The target is a CdiI immunity protein domain-containing protein from Pseudomonadota.

Target sequence: MTTELRYLDFDYSEDTEGHGTFDAMASTTPDKTPEVRAEIAQVLDWAEATFPHARGALDEGATWDYDLQQTHEDNPRFDTLTLSLSGTADFCAALREQFALG

Starting antibody Fv, with VH and VL each numbered sequentially: VH: EVQLVESGGGLVQPGGSLRLSCAASGYNFSSYDIHWVRQAPGKGLEWVGMILPILQWTRFNPNFKDRFTISADTSKNTAYLQMNSLRAEDTAVYYCATDPRIGTNQYYWGQGTLVTVSS VL: DIQMTQSPSSLSASVGDRVTITCKSSQSLTHEIGVHNGLAWYQQKPGKAPKLLIYWANKLASGVPSRFSGSGSGTDFTLTISSLQPEDFATYYCQQAYKYPDTFGQGTKVEIK

A model of the two together, with the target as the first chain:
């Protein structure tokens, strides 16, 4: 089942071990921040449901991990959320399929 | 050193309300789920719910969803469990716990705070 | 909800004994794509918070002695203590974190014979 994303647009990179990283940034006016957070939550909830209790350091045997940062600017007012997802080849393939990523 | 310290427990009458706090230190509080787990005297462990602080996103054991809420204040590195409409069966030690993934897969627990619901 | 059933509820053993505790889940804890079982084991001593021993059914948590091991997959899981030590007398809980709500087994109390 494929879910389209409104705010997150991922760029992909891969290391020599076949572990991949998807990086996305969403910069929006603050009134949209709840919608961006909800979309990020949808992605993370999918990851936990699909690879339960498998989050952590990939070099310790985990299947996936994430990093999430938020910054805010006042002039002009923007919130920026940055999501990085990393994982094994199986995780990366599943993520691409779920969210129709190229 | 990762530390979690619960506070706010005490004696409360049935139907009353109480807010528990879980003060966290030694890791990036915003980035990791924090869980509430309770243990009635002489009984086993029961999961209450969790929050991912940066997203303010919660999940609850259905038994508690209508009476309990979980929140977090990232500026104070503190999670909260708001308990309303308390009943005698809510008497328990309440723990908070987290797995901050600091180089190892360890799960850190606080020491717990006792809530007694009694007339 | 996924129900977790431990057995036995209690046992008595001597220092040096091999101890085996089982945990059964009401549905599989293994995702078709994932290789990890969403099953953990905890140790709890009276008046103390639980301590994680095993995660992903068979991975030893940091700082936990190698005499502890976990095995099993799907619905059937086992915690083994290969040579029981005096500090191992405690109550042990399994926990699934495969699907919300997280659930725990009822516990197994290990006592000195």
């Amino acid at each position: 089942m494929t879910t389209e994303l409104r705010y997150l647009d991922f760029d992909y990179s891969e290391d020599t071990e076949g572990h991949g990283t998807f990086d996305a940034m969403a910069s929006t006016t603050p009134d949209k921040t709840p919608e961006v957070r909800a979309e990020i939550a949808q992605v993370l909830d999918w990851a936990e449901a699909t690879f339960p209790h498998a989050r952590g350091a990939l070099d310790e045997g985990a299947t996936w991990d994430y990093d999430l940062q938020q910054t805010h600017e006042d002039n002009p007012r923007f919130d920026t959320l940055t999501l990085s997802l990393s994982g094994t080849a199986d995780f990366c393939a599943a993520l691409r399929e779920q969210f129709a990523l190229g | 050193e990762v530390q979690l310290v619960e506070s706010g427990g005490g004696l409360v009458q049935p139907g009353g309300s109480l807010r528990l706090s879980c003060a966290a230190s030694g890791y990036n509080f915003s980035s990791y789920d924090i869980h509430w787990v309770r243990q009635a005297p002489g009984k086993g462990l029961e999961w209450v719910g969790m929050i991912l602080p940066i997203l303010q996103w919660t999940r609850f054991n259905p038994n508690f969803k209508d009476r309990f809420t979980i929140s977090a204040d990232t500026s104070k590195n503190t999670a909260y469990l708001q308990m309303n409409s308390l009943r005698a069966e809510d008497t328990a030690v309440y723990y908070c716990a987290t797995d901050p993934r600091i180089g190892t897969n360890q799960y850190y627990w606080g020491q717990g705070t006792l809530v007694t619901v009694s007339s | 909800d996924i129900q977790m059933t431990q057995s036995p509820s209690s046992l008595s053993a001597s220092v040096g004994d091999r101890v085996t505790i089982t945990c059964k889940s009401s549905q599989s804890l293994t995702h078709e794509i994932g290789v990890h079982n969403g099953l953990a084991w905890y140790q709890q001593k009276p008046g103390k918070a639980p301590k994680l021993l095993i995660y992903w059914a068979n991975k030893l948590a940091s700082g936990v002695p190698s005499r502890f091991s976990g095995s099993g997959s799907g619905t059937d899981f086992t915690l083994t203590i290969s040579s029981l030590q005096p500090e191992d007398f405690a109550t042990y809980y399994c926990q699934q974190a495969y699907k919300y709500p997280d659930t725990f087994g009822q516990g197994t109390k290990v006592e000195i014979k």

All structures and binding effects here are predictions drawn from modelled interfaces, not measurements.

When VH Ile54→Leu / VL Gly34→Val / VL Lys59→Arg is applied, predicted binding strengthens. The starting Fv has no reliable docked position, but this mutant does. VH Leu54, in CDR-H2, lies against the target's Leu68, Gln69 and Gln70 strand, and its backbone hydrogen-bonds to target Arg37. VL Val34 supplies a nonpolar side chain that rests on target Phe51 and Ala54, while VL Arg59 hydrogen-bonds to the backbone of target Glu60. This mutant becomes the reference, the design on which further replacements are made and judged.

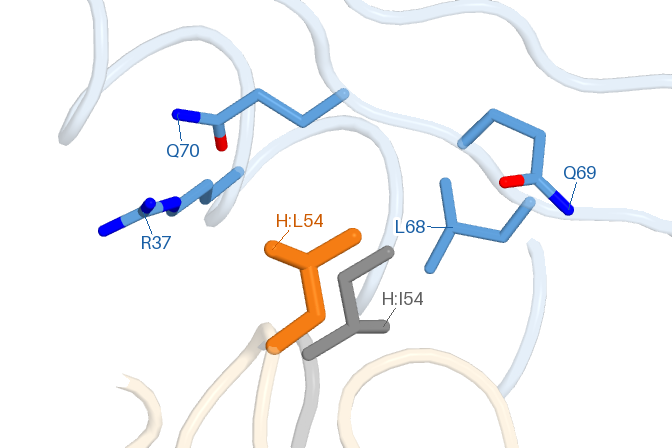
VH Ile54→Leu beside target Arg37, Leu68, Gln69 and Gln70, with the old side chain gray, the new one orange and target residues blue. Each close-up shows one of several predicted models, with close polar atoms joined by dashes; the text counts only contacts that most of the models share.

Evaluating the reversal VH Leu54→Ile suggests poorer binding. The model no longer settles on a position, even with both VL replacements present. Since isoleucine is about as hydrophobic as leucine, shape is the likely cause: a branch next to the backbone may fit poorly against the target strand. Leu54 stays.

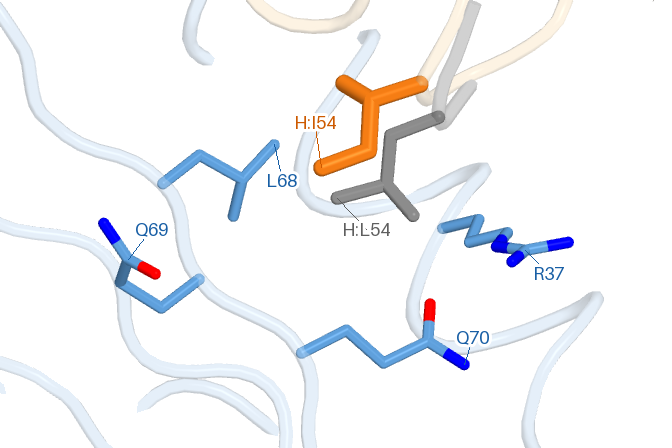
VH Leu54→Ile with target Arg37, Leu68, Gln69 and Gln70.

For VH Leu55→Trp / VL Trp56→His / VL Tyr98→Gln / VL Asp102→Asn, the forecast is a large loss in affinity. No dependable complex emerges, and the mutant is dropped. In the reference, VH Leu55 nestles among target Arg37, Ile40, Ala41 and Leu68, and VL Trp56 covers target Gly61 and Ala62. VL Tyr98 and Asp102 only graze the target around His53. Crowding at VH 55 or lost surface at VL 56 could be responsible, but the effects cannot be separated.

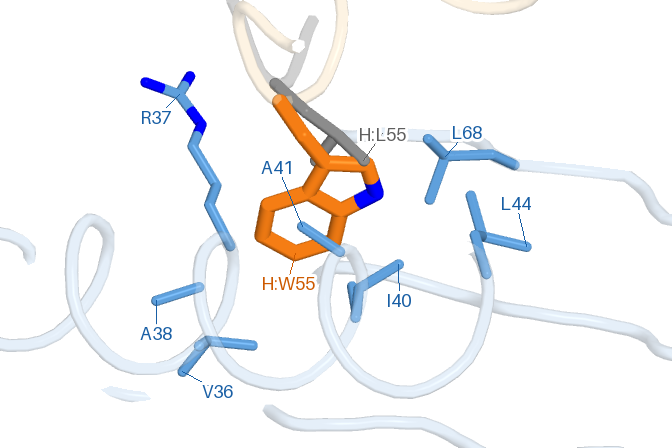
VH Leu55→Trp, overlaid on the reference pose, among target Arg37, Ile40, Ala41, Leu44 and Leu68.

What VL Ala97→Leu does to predicted binding is strengthen it. Alanine at this CDR-L3 position touches target His53 and hydrogen-bonds to it through the backbone. Leucine loses that bond but keeps the packing, and its larger nonpolar surface may cover the histidine ring better. It joins the reference.

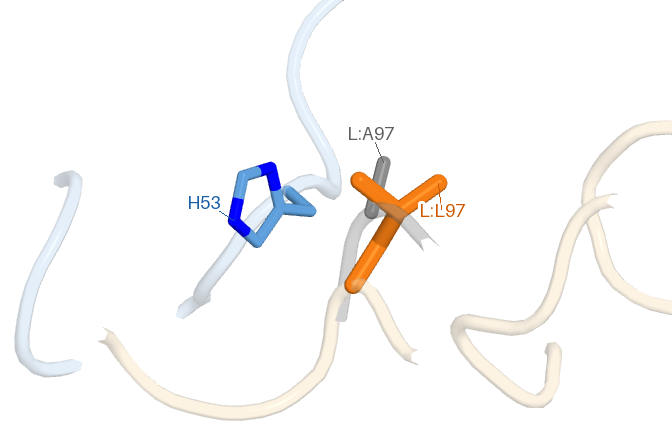
VL Ala97→Leu beside target His53.

With VH Asn28→Ile / VH Tyr32→Phe / VL Ile33→Lys, binding should weaken sharply. The docked position becomes uncertain. In the reference, VH Asn28 merely brushes target Gln69, and VH Tyr32 brushes target Arg55, Tyr66 and Asp67, whereas VL Ile33 packs against target Phe51 and Asp90. A charged lysine may sit badly beside the phenylalanine, though either VH replacement could also contribute. None is kept.

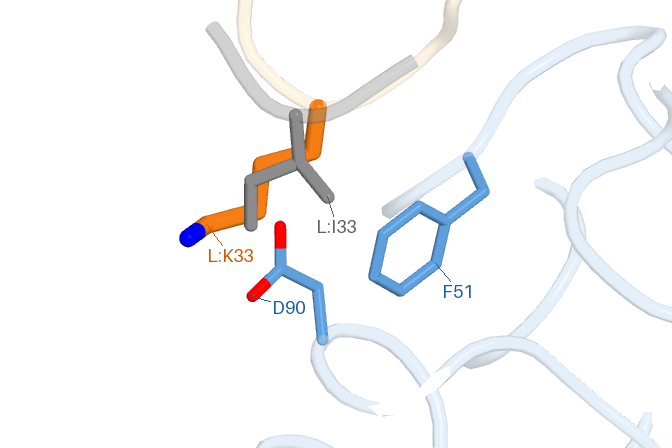
VL Ile33→Lys with target Phe51 and Asp90.

Modelling VH Gln56→Glu suggests better binding. Neither side chain makes a lasting contact with the target, although neighboring VH Trp57 gains packing against target Glu48. The contacts offer no direct explanation for the gain. Glu56 is carried forward.

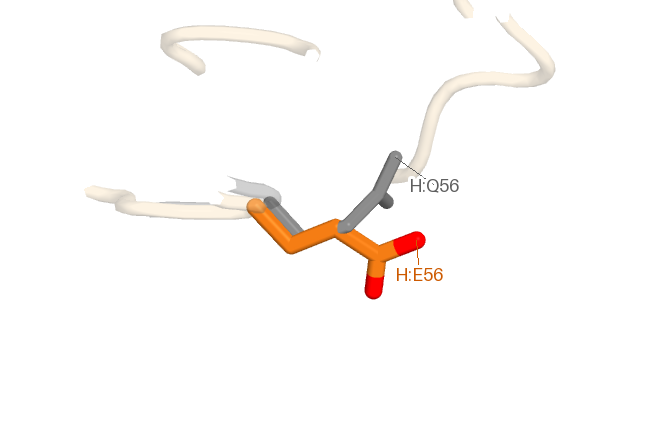
VH Gln56→Glu, with no target residue near enough to draw.

The reading on VL Glu32→Pro / Ile33→Asn / Val35→Pro / Asn37→Asp, all in CDR-L1, is a probable gain in affinity. VL Asn33 keeps the contact with target Phe51, gives up target Asp90 and adds a hydrogen bond to the backbone of target Thr50. VL Pro35 skims target Gly61, as valine did, and now Thr63. VL positions 32 and 37 stay clear of the target, though the prolines may stiffen the loop.

Across the interface, VH Glu56 now forms a salt bridge with target Arg37, and VH Tyr32 packs on target Arg55. VH Trp57 loses its hydrogen bond to target Asp45 and its packing on Leu44 and Glu48. No single replacement can be credited, and all four enter the reference.

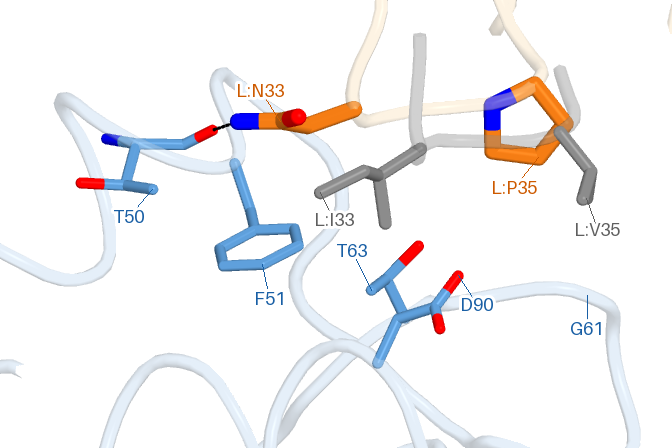
VL Ile33→Asn and Val35→Pro near target Thr50, Phe51, Gly61, Thr63 and Asp90.

The expected effect of VH Tyr32→Phe / VL Val34→Pro / VL Trp56→Phe is to weaken binding greatly. VH Phe32 lets go of target Arg55 and scarcely reaches Tyr66. VL Pro34 leaves target Phe51 and Ala54 for Thr63. VL Phe56, lacking the indole NH, loses the hydrogen bond to the backbone of target His53 and retains only the packing on Ala62. The VH Glu56 salt bridge also disappears. New VL contacts with target Pro52 and Glu60 apparently do not compensate, and the reference stands.

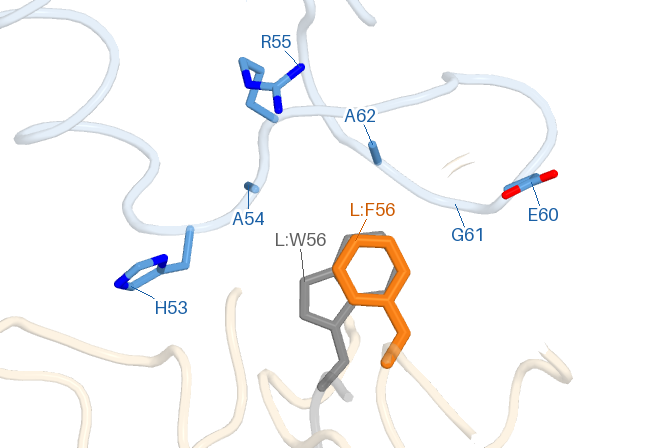
VL Trp56→Phe with target His53, Ala54, Gly61 and Ala62.

When VH Leu55→Ile is introduced, modelled binding weakens. Isoleucine touches the same target residues, Arg37, Ile40, Ala41 and Leu68, so the differences lie elsewhere. VH Tyr32 leaves target Arg55 and Tyr66, and the VH Glu56 salt bridge breaks, although VH Asp33 gains one with target Arg55. Branching near the backbone may shift how the whole domain sits. Leu55 is retained.

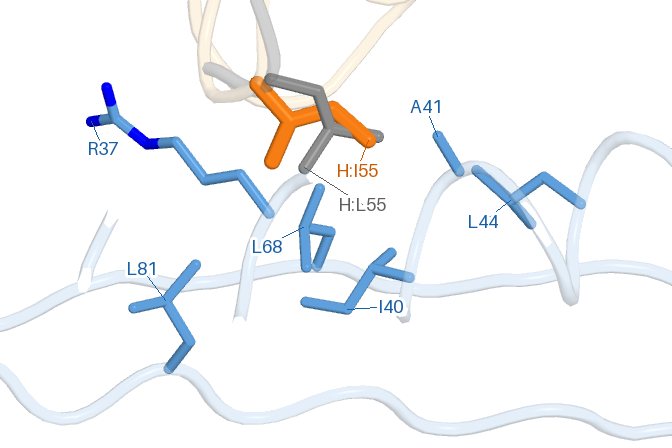
VH Leu55→Ile among target Arg37, Ile40, Ala41 and Leu68.

Assessing VH Ser31→Asp / VL Arg59→His / VL Tyr98→Phe points to poorer binding. VH Asp31 preserves serine's hydrogen bonds with target Tyr66 and Leu68, but brings a negative charge close to target Asp67. The shorter VL His59 no longer reaches the backbone of target Glu60, while VL Phe98 rests on target Pro52 as tyrosine did. Repulsion and the lost bond are both plausible costs, and the mutant is set aside.

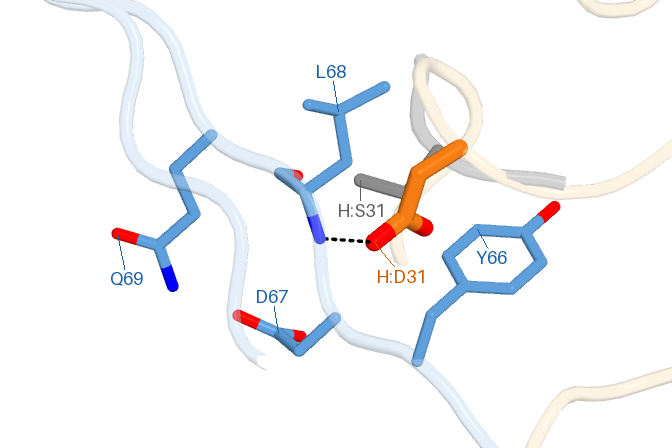
VH Ser31→Asp beside target Tyr66, Asp67, Leu68 and Gln69.

For VH Ser31→Asp alone, the estimate is a large loss in affinity. The carboxylate again approaches target Asp67. As in the preceding mutant, VH Tyr32 leaves target Tyr66, VH Glu56 loses its salt bridge, and the VH Asp99 backbone loses its hydrogen bond to target Arg55. Aspartate is therefore enough to do the damage, probably through repulsion. Why the accompanying VL replacements softened the loss is unclear. Ser31 remains.

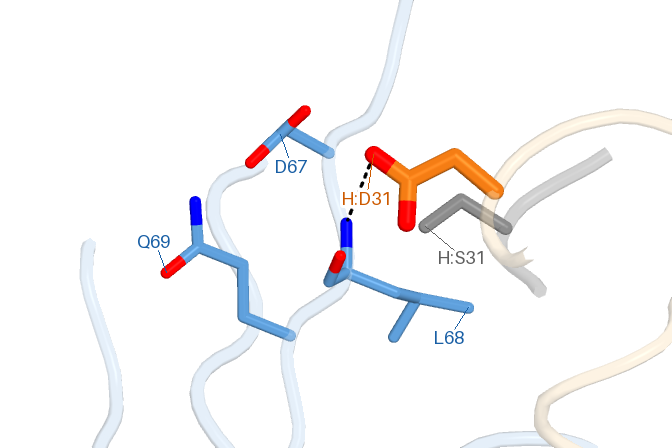
VH Ser31→Asp with target Asp67, Leu68 and Gln69.

What VH Leu54→Tyr does in the model is weaken binding severely. Tyrosine keeps leucine's contacts, extends to target Leu81 and adds a hydrogen bond to the backbone of target Gln69. However, VH Leu55 loses target Leu68, VH Tyr32 loses target Tyr66, and the VH Asp99 bond to target Arg55 goes. The bulky ring seems to gain its contacts at the expense of the surrounding fit. Together with the isoleucine result, this suggests a site suited to leucine's shape, and Leu54 is kept.

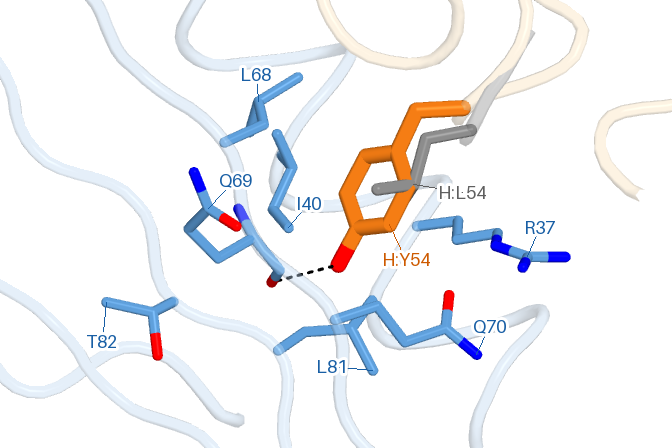
VH Leu54→Tyr among target Arg37, Leu68, Gln69, Gln70 and Leu81.

Under VH Tyr32→Trp / VH Leu55→Phe / VL Tyr55→Phe, binding should weaken greatly. VH Trp32 holds target Arg55 but loses Tyr66, and VH Phe55 trades target Leu68 for Leu44. VL position 55, in the framework, only grazes target Glu60 either way. VH Ser31 loses its bond to target Leu68, and VH Leu54 leaves target Gln69 and Gln70. The larger rings may lift VH off the strand, a cost that a new salt bridge from VH Arg101 to target Glu48 does not appear to repay. The reference is unchanged.

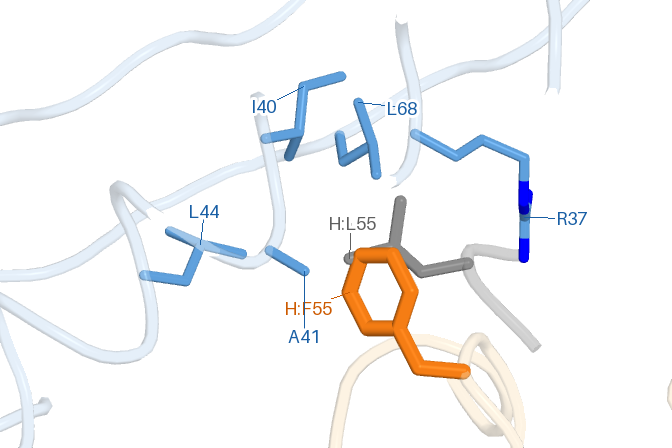
VH Leu55→Phe among target Arg37, Ile40, Ala41, Leu44 and Leu68.

The calculation for VH Trp57→Phe suggests better binding. Tryptophan lies against Ala41 and Asp45 of the target helix, whereas phenylalanine touches only Ala41. The smaller ring may preserve the useful nonpolar contact without crowding the charged aspartate. Phe57 enters the reference.

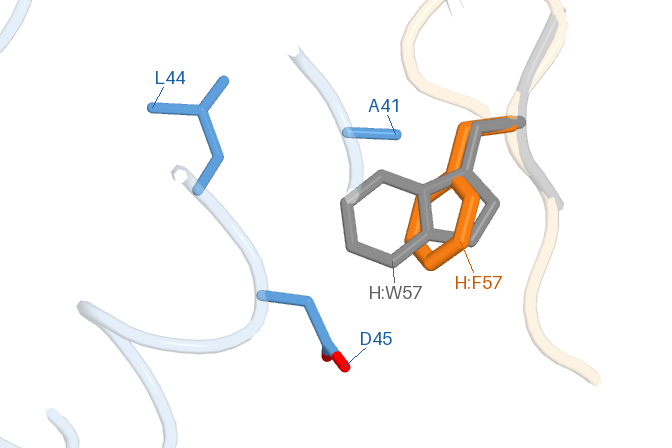
VH Trp57→Phe beside target Ala41, Leu44 and Asp45.

The outlook for VH Gln106→Met is probably no real difference in affinity. Neither residue engages the target steadily from this CDR-H3 position. Elsewhere, VL Trp56 gains contact with target Glu60, VL Tyr98 moves from target Pro52 to His53, and VH Asp99 loses its bond to target Arg55. These shifts seem to balance, and Gln106 stays.

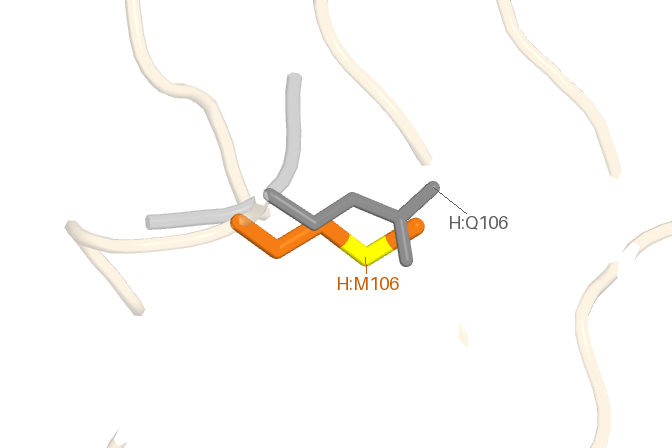
VH Gln106→Met, with no target residue within drawing range.

The best design overall carries VH Ile54→Leu / Gln56→Glu / Trp57→Phe and VL Glu32→Pro / Ile33→Asn / Gly34→Val / Val35→Pro / Asn37→Asp / Lys59→Arg / Ala97→Leu. It has a confidently modelled interface and is predicted to bind far better than the starting Fv.

Final sequence: VH: EVQLVESGGGLVQPGGSLRLSCAASGYNFSSYDIHWVRQAPGKGLEWVGMILPLLEFTRFNPNFKDRFTISADTSKNTAYLQMNSLRAEDTAVYYCATDPRIGTNQYYWGQGTLVTVSS VL: DIQMTQSPSSLSASVGDRVTITCKSSQSLTHPNVPHDGLAWYQQKPGKAPKLLIYWANRLASGVPSRFSGSGSGTDFTLTISSLQPEDFATYYCQQLYKYPDTFGQGTKVEIK

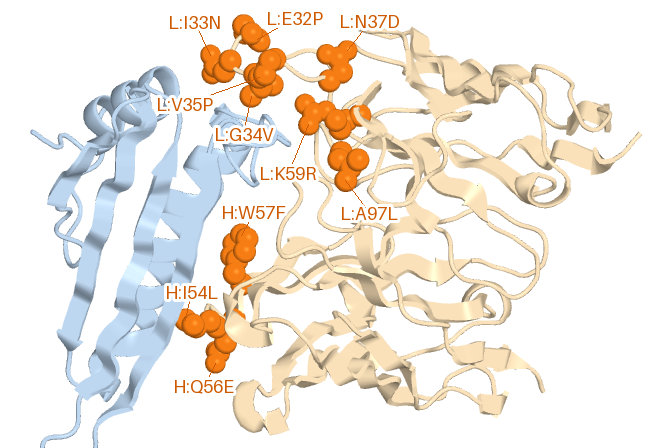
The final complex, with the target pale blue, the Fv pale orange and side chains that differ from the start as orange spheres.

Against the target's helix and adjacent strand, the predictions favor leucine at VH 54 and 55 and phenylalanine at VH 57. Around this nonpolar core, VH Glu56 pairs with target Arg37, and VH Arg59 with target Asp45. Small, neutral VH Ser31 hydrogen-bonds along the strand, while VH Tyr32 covers target Arg55 and Tyr66, and the backbones of VH Asp99 and Gly103 also hold Arg55.

Along the target stretch from Thr50 to Ala62, the predictions favor nonpolar or aromatic surface from VL Val34, Trp56, Leu97 and Tyr98, with hydrogen bonds to the target backbone from VL Asn33, His36, Trp56 and Arg59. Of these VL residues, only Leu97 was tested on its own.

The predictions disfavor aspartate facing target Asp67, isoleucine at VH 54 or 55, and tyrosine at VH 54. Aromatic rings at VH 55 and replacements of VH Tyr32 or VL Trp56 also fare badly, though only ever in combination with other changes. On this target, a close fit that preserves neighboring contacts appears to matter more than extra reach from any one side chain.